The surface this binder covers is a largely helical face of a DUF1659 domain-containing protein from Eubacteriales, where nonpolar and acidic side chains lie between neighbouring loops and strands. All structures and binding outcomes here are predicted, not measured.

Target sequence: MPVVASAKDTVMVVTYQIGLTAQGSPKLSQHSFPNVKSTSSDQDVYDVAAALYGLQDYPLISVRRDNRVDLTQ

Starting minibinder, 94 residues: DVVYSSNEGNEIRFRLSSGRTITLRRDGNKLIIALEFKSGSTLKAVASADEDPQKAFNSFQRRLRRLLRLMKKVGLSAKELEEALKEMKYIRVN

Initially, the binder's first helix lays F60, R63, L67, L70, K73 and V74 along the target helix spanning D44 to L55, while its second helix and loops add further contacts. Each candidate is built from the current lead, and its replacements carry forward only if predicted binding improves.

The first candidate is E83D/E87D, and it is predicted to bind about as tightly as the starting design. Both replacements shorten acidic side chains on the second helix. Binder position 83 still grazes target H31, while position 87 loses hydrogen bonds to target Y16 and H31, suggesting that these bonds contribute little.

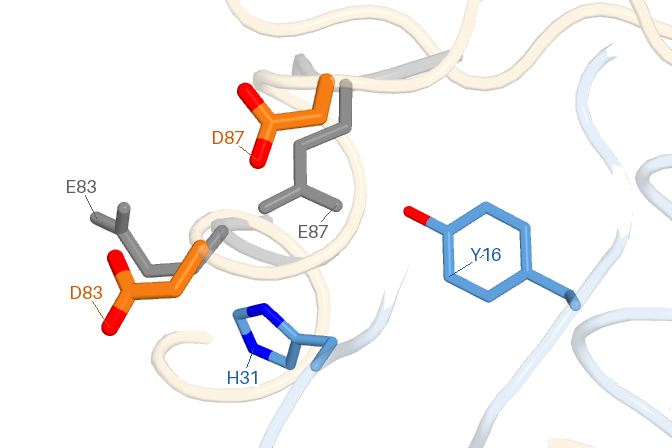
E83D/E87D is shown beside target Y16 and H31, with old side chains gray, new ones orange and target residues blue. Only one of the repeated predictions is pictured each time, with dashes for its possible hydrogen bonds; the text goes by what most predictions agree on, which may be fewer bonds.

In the L70Y/V74H/R92Y candidate, the modelled interaction is greatly weakened. In the current lead, L70 rests on target D47, V74 nestles against target S40, D44 and V48, and loop residue R92 pairs with target D57. No reliable pose emerges for the candidate. The larger rings may crowd the target helix, but their effect cannot be separated from removing the arginine.

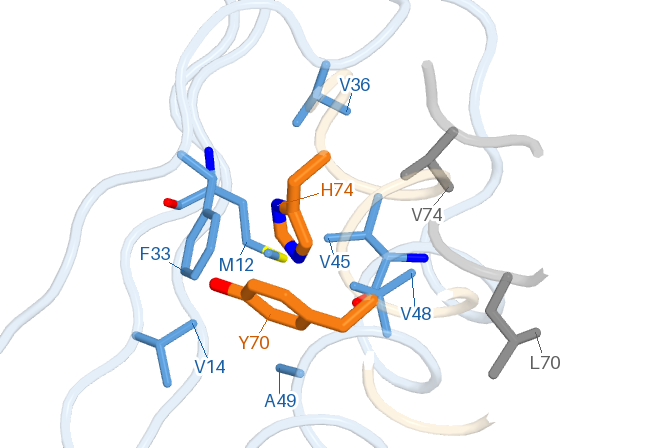
V74H and L70Y are overlaid on the earlier pose, near target M12, F33, V36, V45 and V48.

The prediction suggests that F60W/E87H binds about as strongly as the current lead. Binder W60 covers target L55 as phenylalanine does, so either aromatic ring seems to suit this leucine. Binder position 87 again gives up its hydrogen bonds without evident cost.

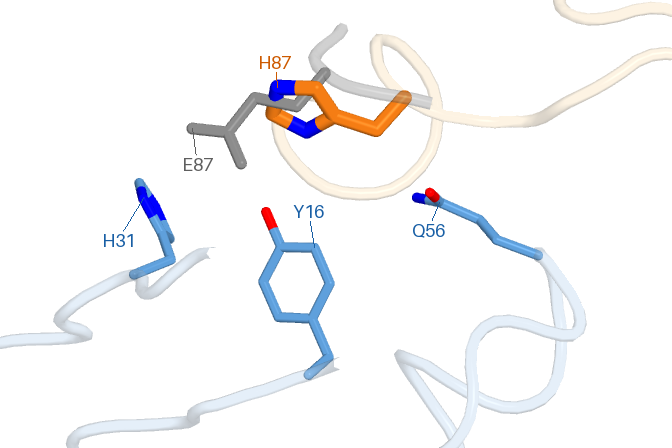
E87H is shown with target Y16, H31 and Q56.

If T42V/K44R/Q61M is made, binding is expected to improve, and this candidate becomes the current lead. None of the original residues holds a steady target contact. On the binder's fifth strand, R44 now makes a backbone hydrogen bond to target Q56 and V42 brushes it, while M61 on the first helix stays out of contact. Binder E80 also gains a hydrogen bond to target N35. Engaging the strand may help, although no single replacement can take the credit.

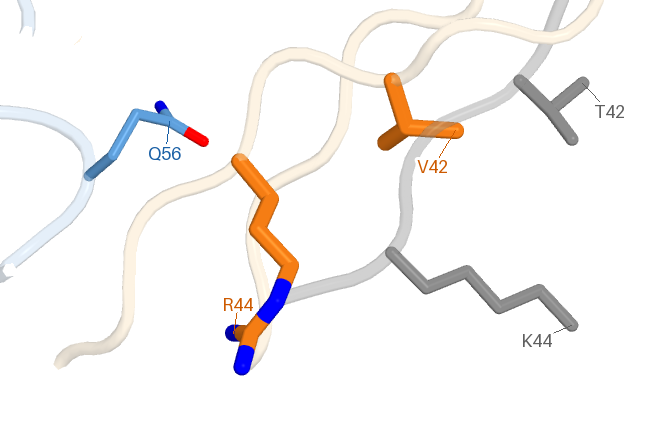
K44R and T42V appear near target Q56, with the old binder laid onto the new pose.

After F60S/L76Y, the binder is predicted to bind much more loosely. Serine at binder position 60 no longer reaches target L55, and binder L43 loses its packing on target L55 and Q56. In the binder's loop, Y76 keeps the contacts with target F33 and V36 and adds a hydrogen bond to the backbone of target P34. Uncovering the target leucine is therefore the more plausible cause, though the tyrosine may contribute.

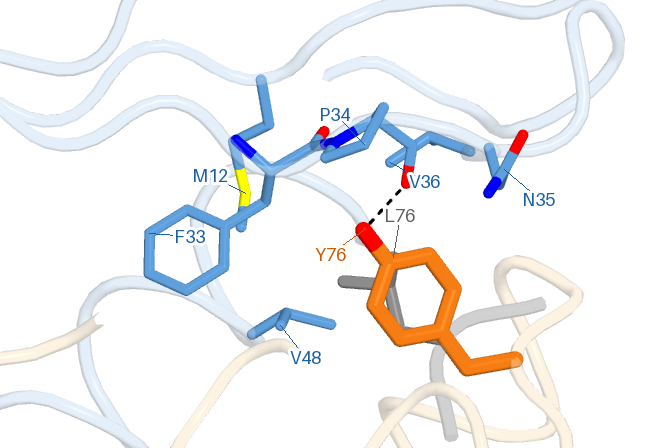
L76Y is shown among target M12, F33, P34, N35, V36 and V48.

Under evaluation next is L43H/A45T, computed to be a looser binder than the current lead. On the fifth strand, L43 lies against target L55 and Q56, and A45 skims target L55. Neither new residue keeps a steady contact, perhaps because more polar side chains make poorer partners for leucine.

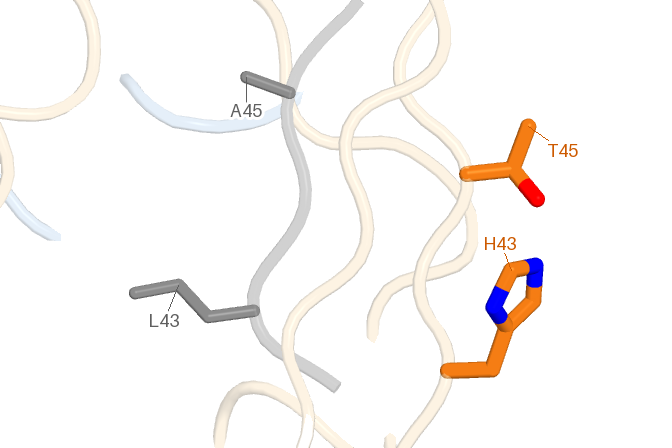
L43H/A45T is shown with the old binder laid onto the new pose and no target residue close enough to draw.

In the D1G/E80H candidate, the predicted interaction is strengthened, making it the current lead. Neither new residue steadily touches the target, and position 80 on the second helix actually loses its hydrogen bond to target N35. Elsewhere, binder R44 gains a backbone-to-backbone hydrogen bond with target L55 and a salt bridge with target D57. Removing two negative charges may suit this acidic surface, but the local contacts do not explain the gain.

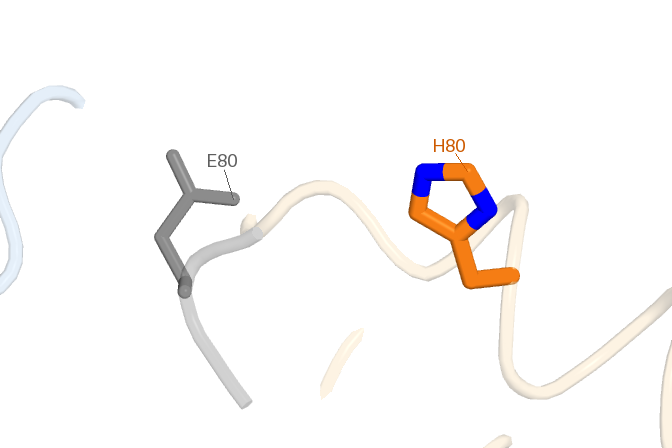
E80H is shown with the old binder laid onto the new pose and no target residue within drawing range.

It seems from the model that R44Q/A45M binds about as strongly as the current lead. Binder Q44 loses the salt bridge to target D57 but retains the backbone bond to target L55, which binder M45 only brushes, as alanine does. The salt bridge thus appears dispensable here. A bond between backbones needs no particular side chain, so it can survive such a replacement.

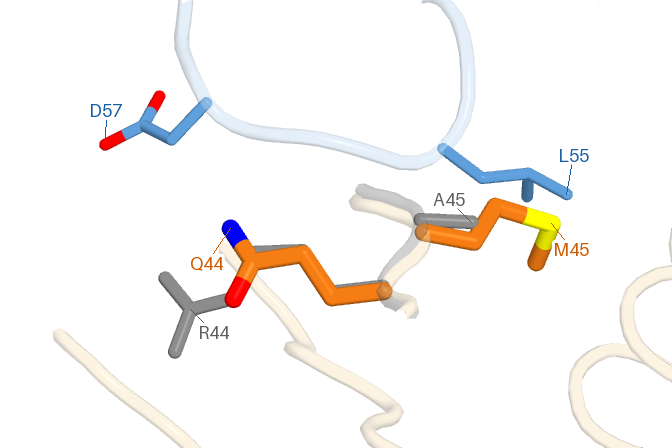
R44Q/A45M is shown beside target L55 and D57.

If R63E/G75E is made, predicted binding is severely compromised. Binder E63 still leans on target L55 but loses arginine's hydrogen bond to the backbone of target G54. In the binder's loop, E75 presses against target K37, which glycine only skims. The pose shifts, and binder R44 loses its bonds to target L55 and D57. Added negative charge could be responsible, as could the loss of glycine's backbone freedom.

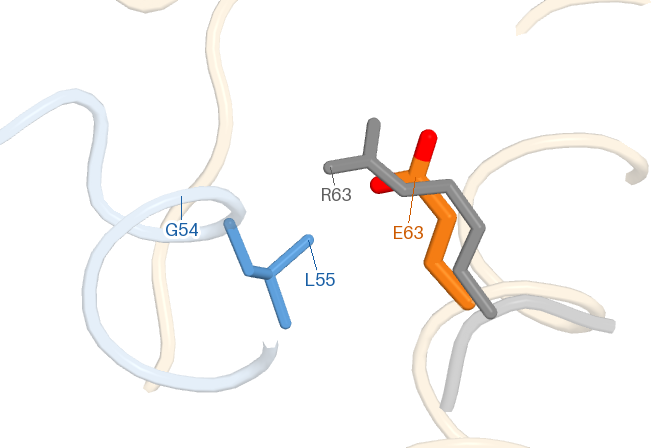
R63E is shown with target G54 and L55.

After R44A/R66M/K72G, the binder is expected to hold far more loosely. Binder A44 makes a backbone hydrogen bond to target Q56 in place of the bonds to target L55 and D57. On the first helix, position 66 loses its light touch on target D47 and A51, position 72 still grazes target K37, and L70, M71 and K73 lose some packing. Three positive charges disappear and glycine tends to destabilize helices, so several causes are possible.

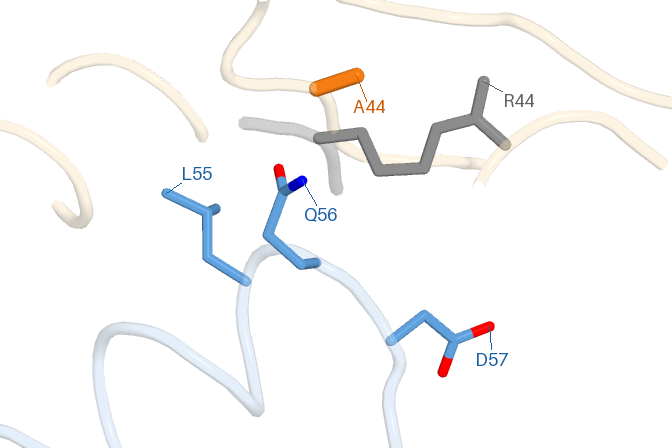
R44A is shown beside target L55, Q56 and D57.

The candidate now is L43H/R66D/K72G, modelled as a much looser binder than the current lead. Binder H43 again fails to cover target L55, D66 loses the faint contacts with target D47 and A51, and G72 remains marginal. The pose shifts, and binder R44 lets go of target L55 and D57. Lost nonpolar packing may combine here with repulsion between binder D66 and target D47.

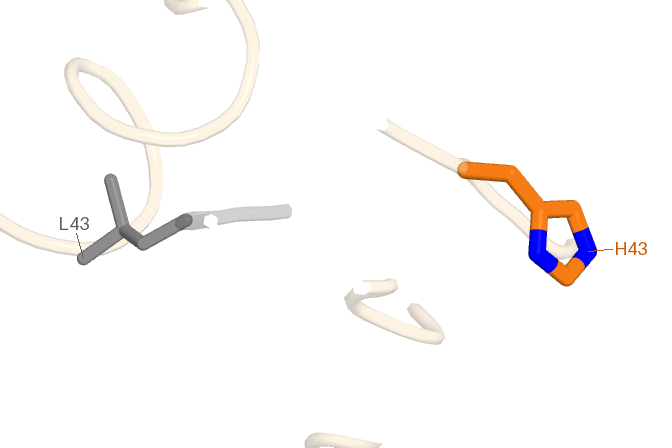
L43H is shown with the old binder laid onto the new pose and no target residue near enough to include.

In the R66N/K72E candidate, the computed interaction is sharply weakened. Direct contacts change little: binder N66 has no steady partner, and binder E72 still grazes target K37. Yet binder R44 again loses its bonds to target L55 and D57. Since electrostatic forces act beyond touching distance, the basic residues at binder positions 66 and 72 may matter more than their sparse contacts imply.

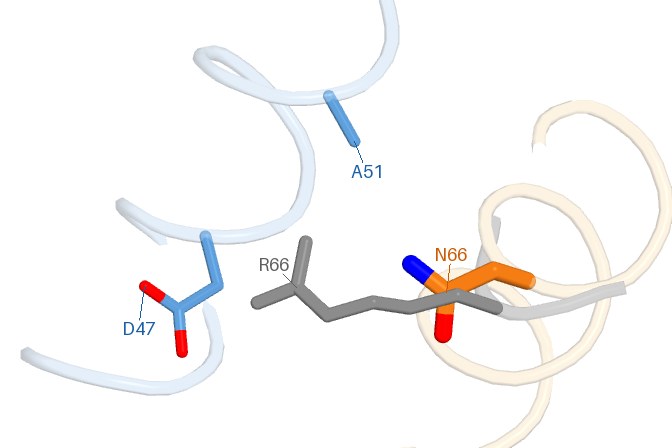
R66N is shown with target D47 and A51.

By prediction, V3L/A45H/Y90H seems to bind about as strongly as the current lead. Binder position 3, on the first strand, and position 90, in a loop, make no steady target contact before or after. Binder H45 loses only a glancing contact with target L55. This tolerance points to L43H as the likelier source of the loss in L43H/A45T.

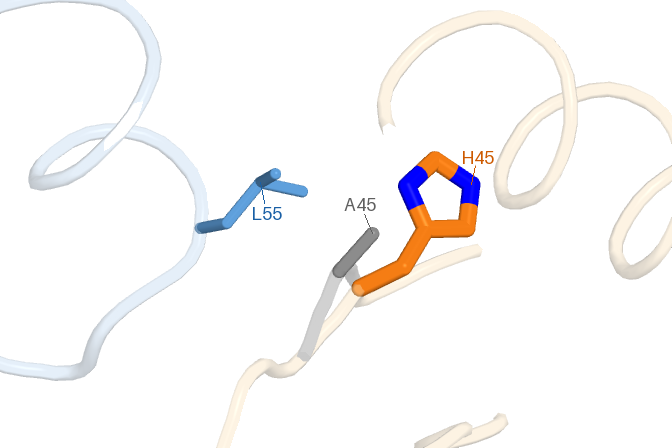
A45H is shown near target L55.

If A45S/R63N is made, binding is expected to stay essentially unchanged. Binder S45 still skims target L55, while N63 loses the hydrogen bond to target G54 and only brushes target L55, on which binder L67 now packs. That hydrogen bond therefore looks dispensable, and the result for R63E/G75E more probably reflects the acidic charges or the missing glycine.

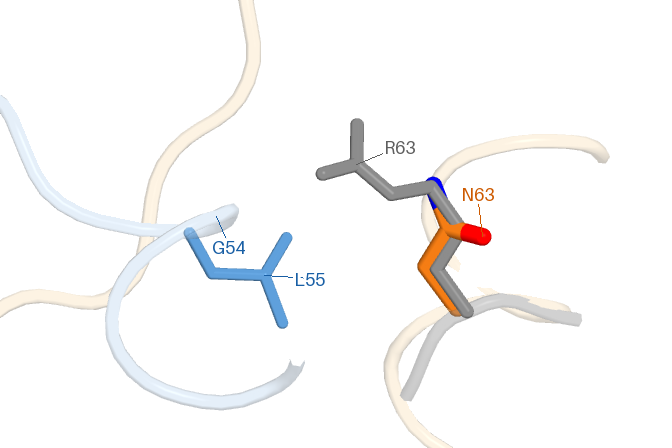
R63N is shown beside target G54 and L55.

After K72D/G75N, the binder is modelled to bind much more loosely. Binder D72 loses a faint contact with target K37, while N75 gains a hydrogen bond to the backbone of target N35. Meanwhile binder V74 comes off target V48, and binder R44 loses its backbone bond to target L55. As in R63E/G75E, a charge reversal accompanies the loss of the loop glycine, and either could be the cause.

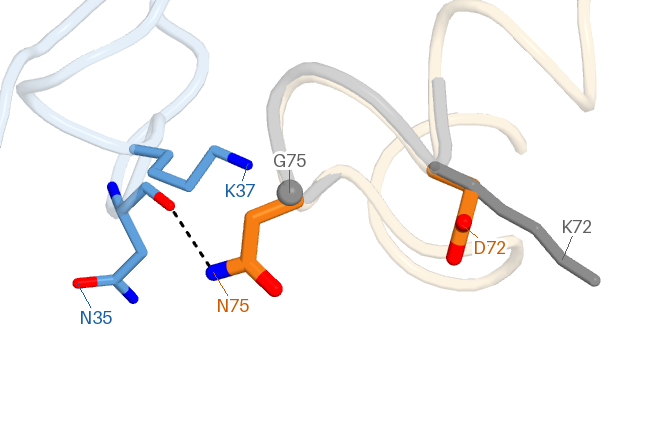
K72D/G75N is shown with target N35 and K37.

With L64V/L70F/V74W under evaluation, the result is a far looser predicted binder than the current lead. On the lead's first helix, L64 grazes target L55, L70 covers target D47 and V48, and V74 fits against target S40, D44 and V48 while bonding to the backbone of target K37. The candidate cannot be placed with confidence. Together with L70Y/V74H/R92Y, this suggests too little room for a ring at binder position 70, 74 or both.

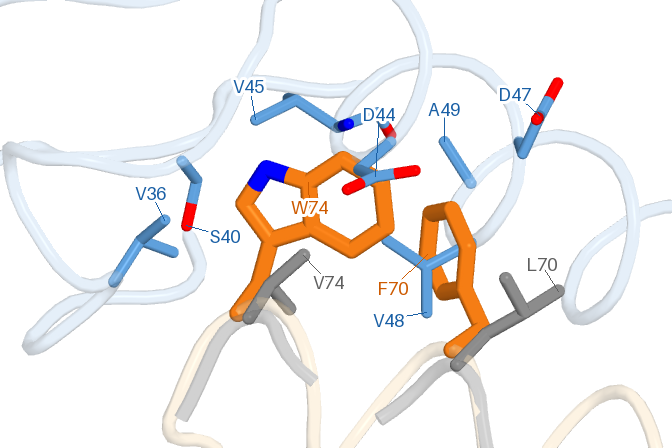
V74W and L70F are overlaid on the earlier pose, near target V36, S40, D44, D47 and V48.

The best design overall is the D1G/E80H candidate, which carries D1G/T42V/K44R/Q61M/E80H relative to the start. It is predicted to bind far better than the starting design, with a confidently modelled interface.

Final sequence: GVVYSSNEGNEIRFRLSSGRTITLRRDGNKLIIALEFKSGSVLRAVASADEDPQKAFNSFMRRLRRLLRLMKKVGLSAKHLEEALKEMKYIRVN

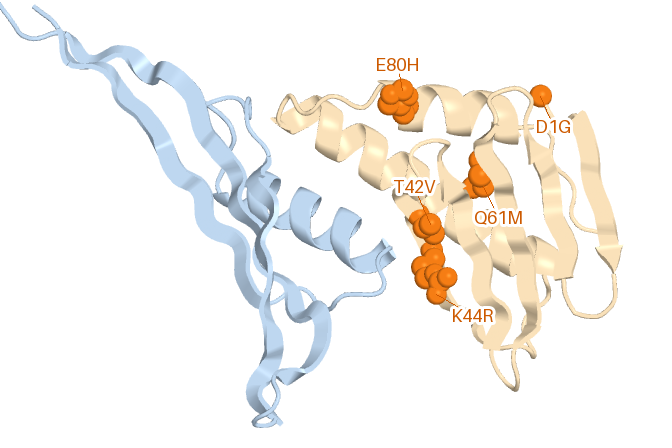
The final complex has the target in pale blue and the binder in pale orange, with side chains that differ from the start as orange spheres.

The predictions favor a binder that covers the target helix with well-fitted nonpolar side chains: leucine at 43 and an aromatic at 60 against target L55, L67 against target A51 and L52, and L70, M71 and a compact V74 around target V48. At the edges, binder L76 meets target V36, binder K73 pairs with target D44, and binder position 44, as arginine or glutamine, bonds to the backbone of target L55.

They also favor keeping binder R66, K72 and G75, although none is tested alone, while binder positions 45 and 87 accept several side chains and 63 accepts asparagine. The changes to avoid appear to be polar residues at binder positions 43 and 60, bulky rings at 70 and 74, and added negative charge along the first helix and the loop that follows it.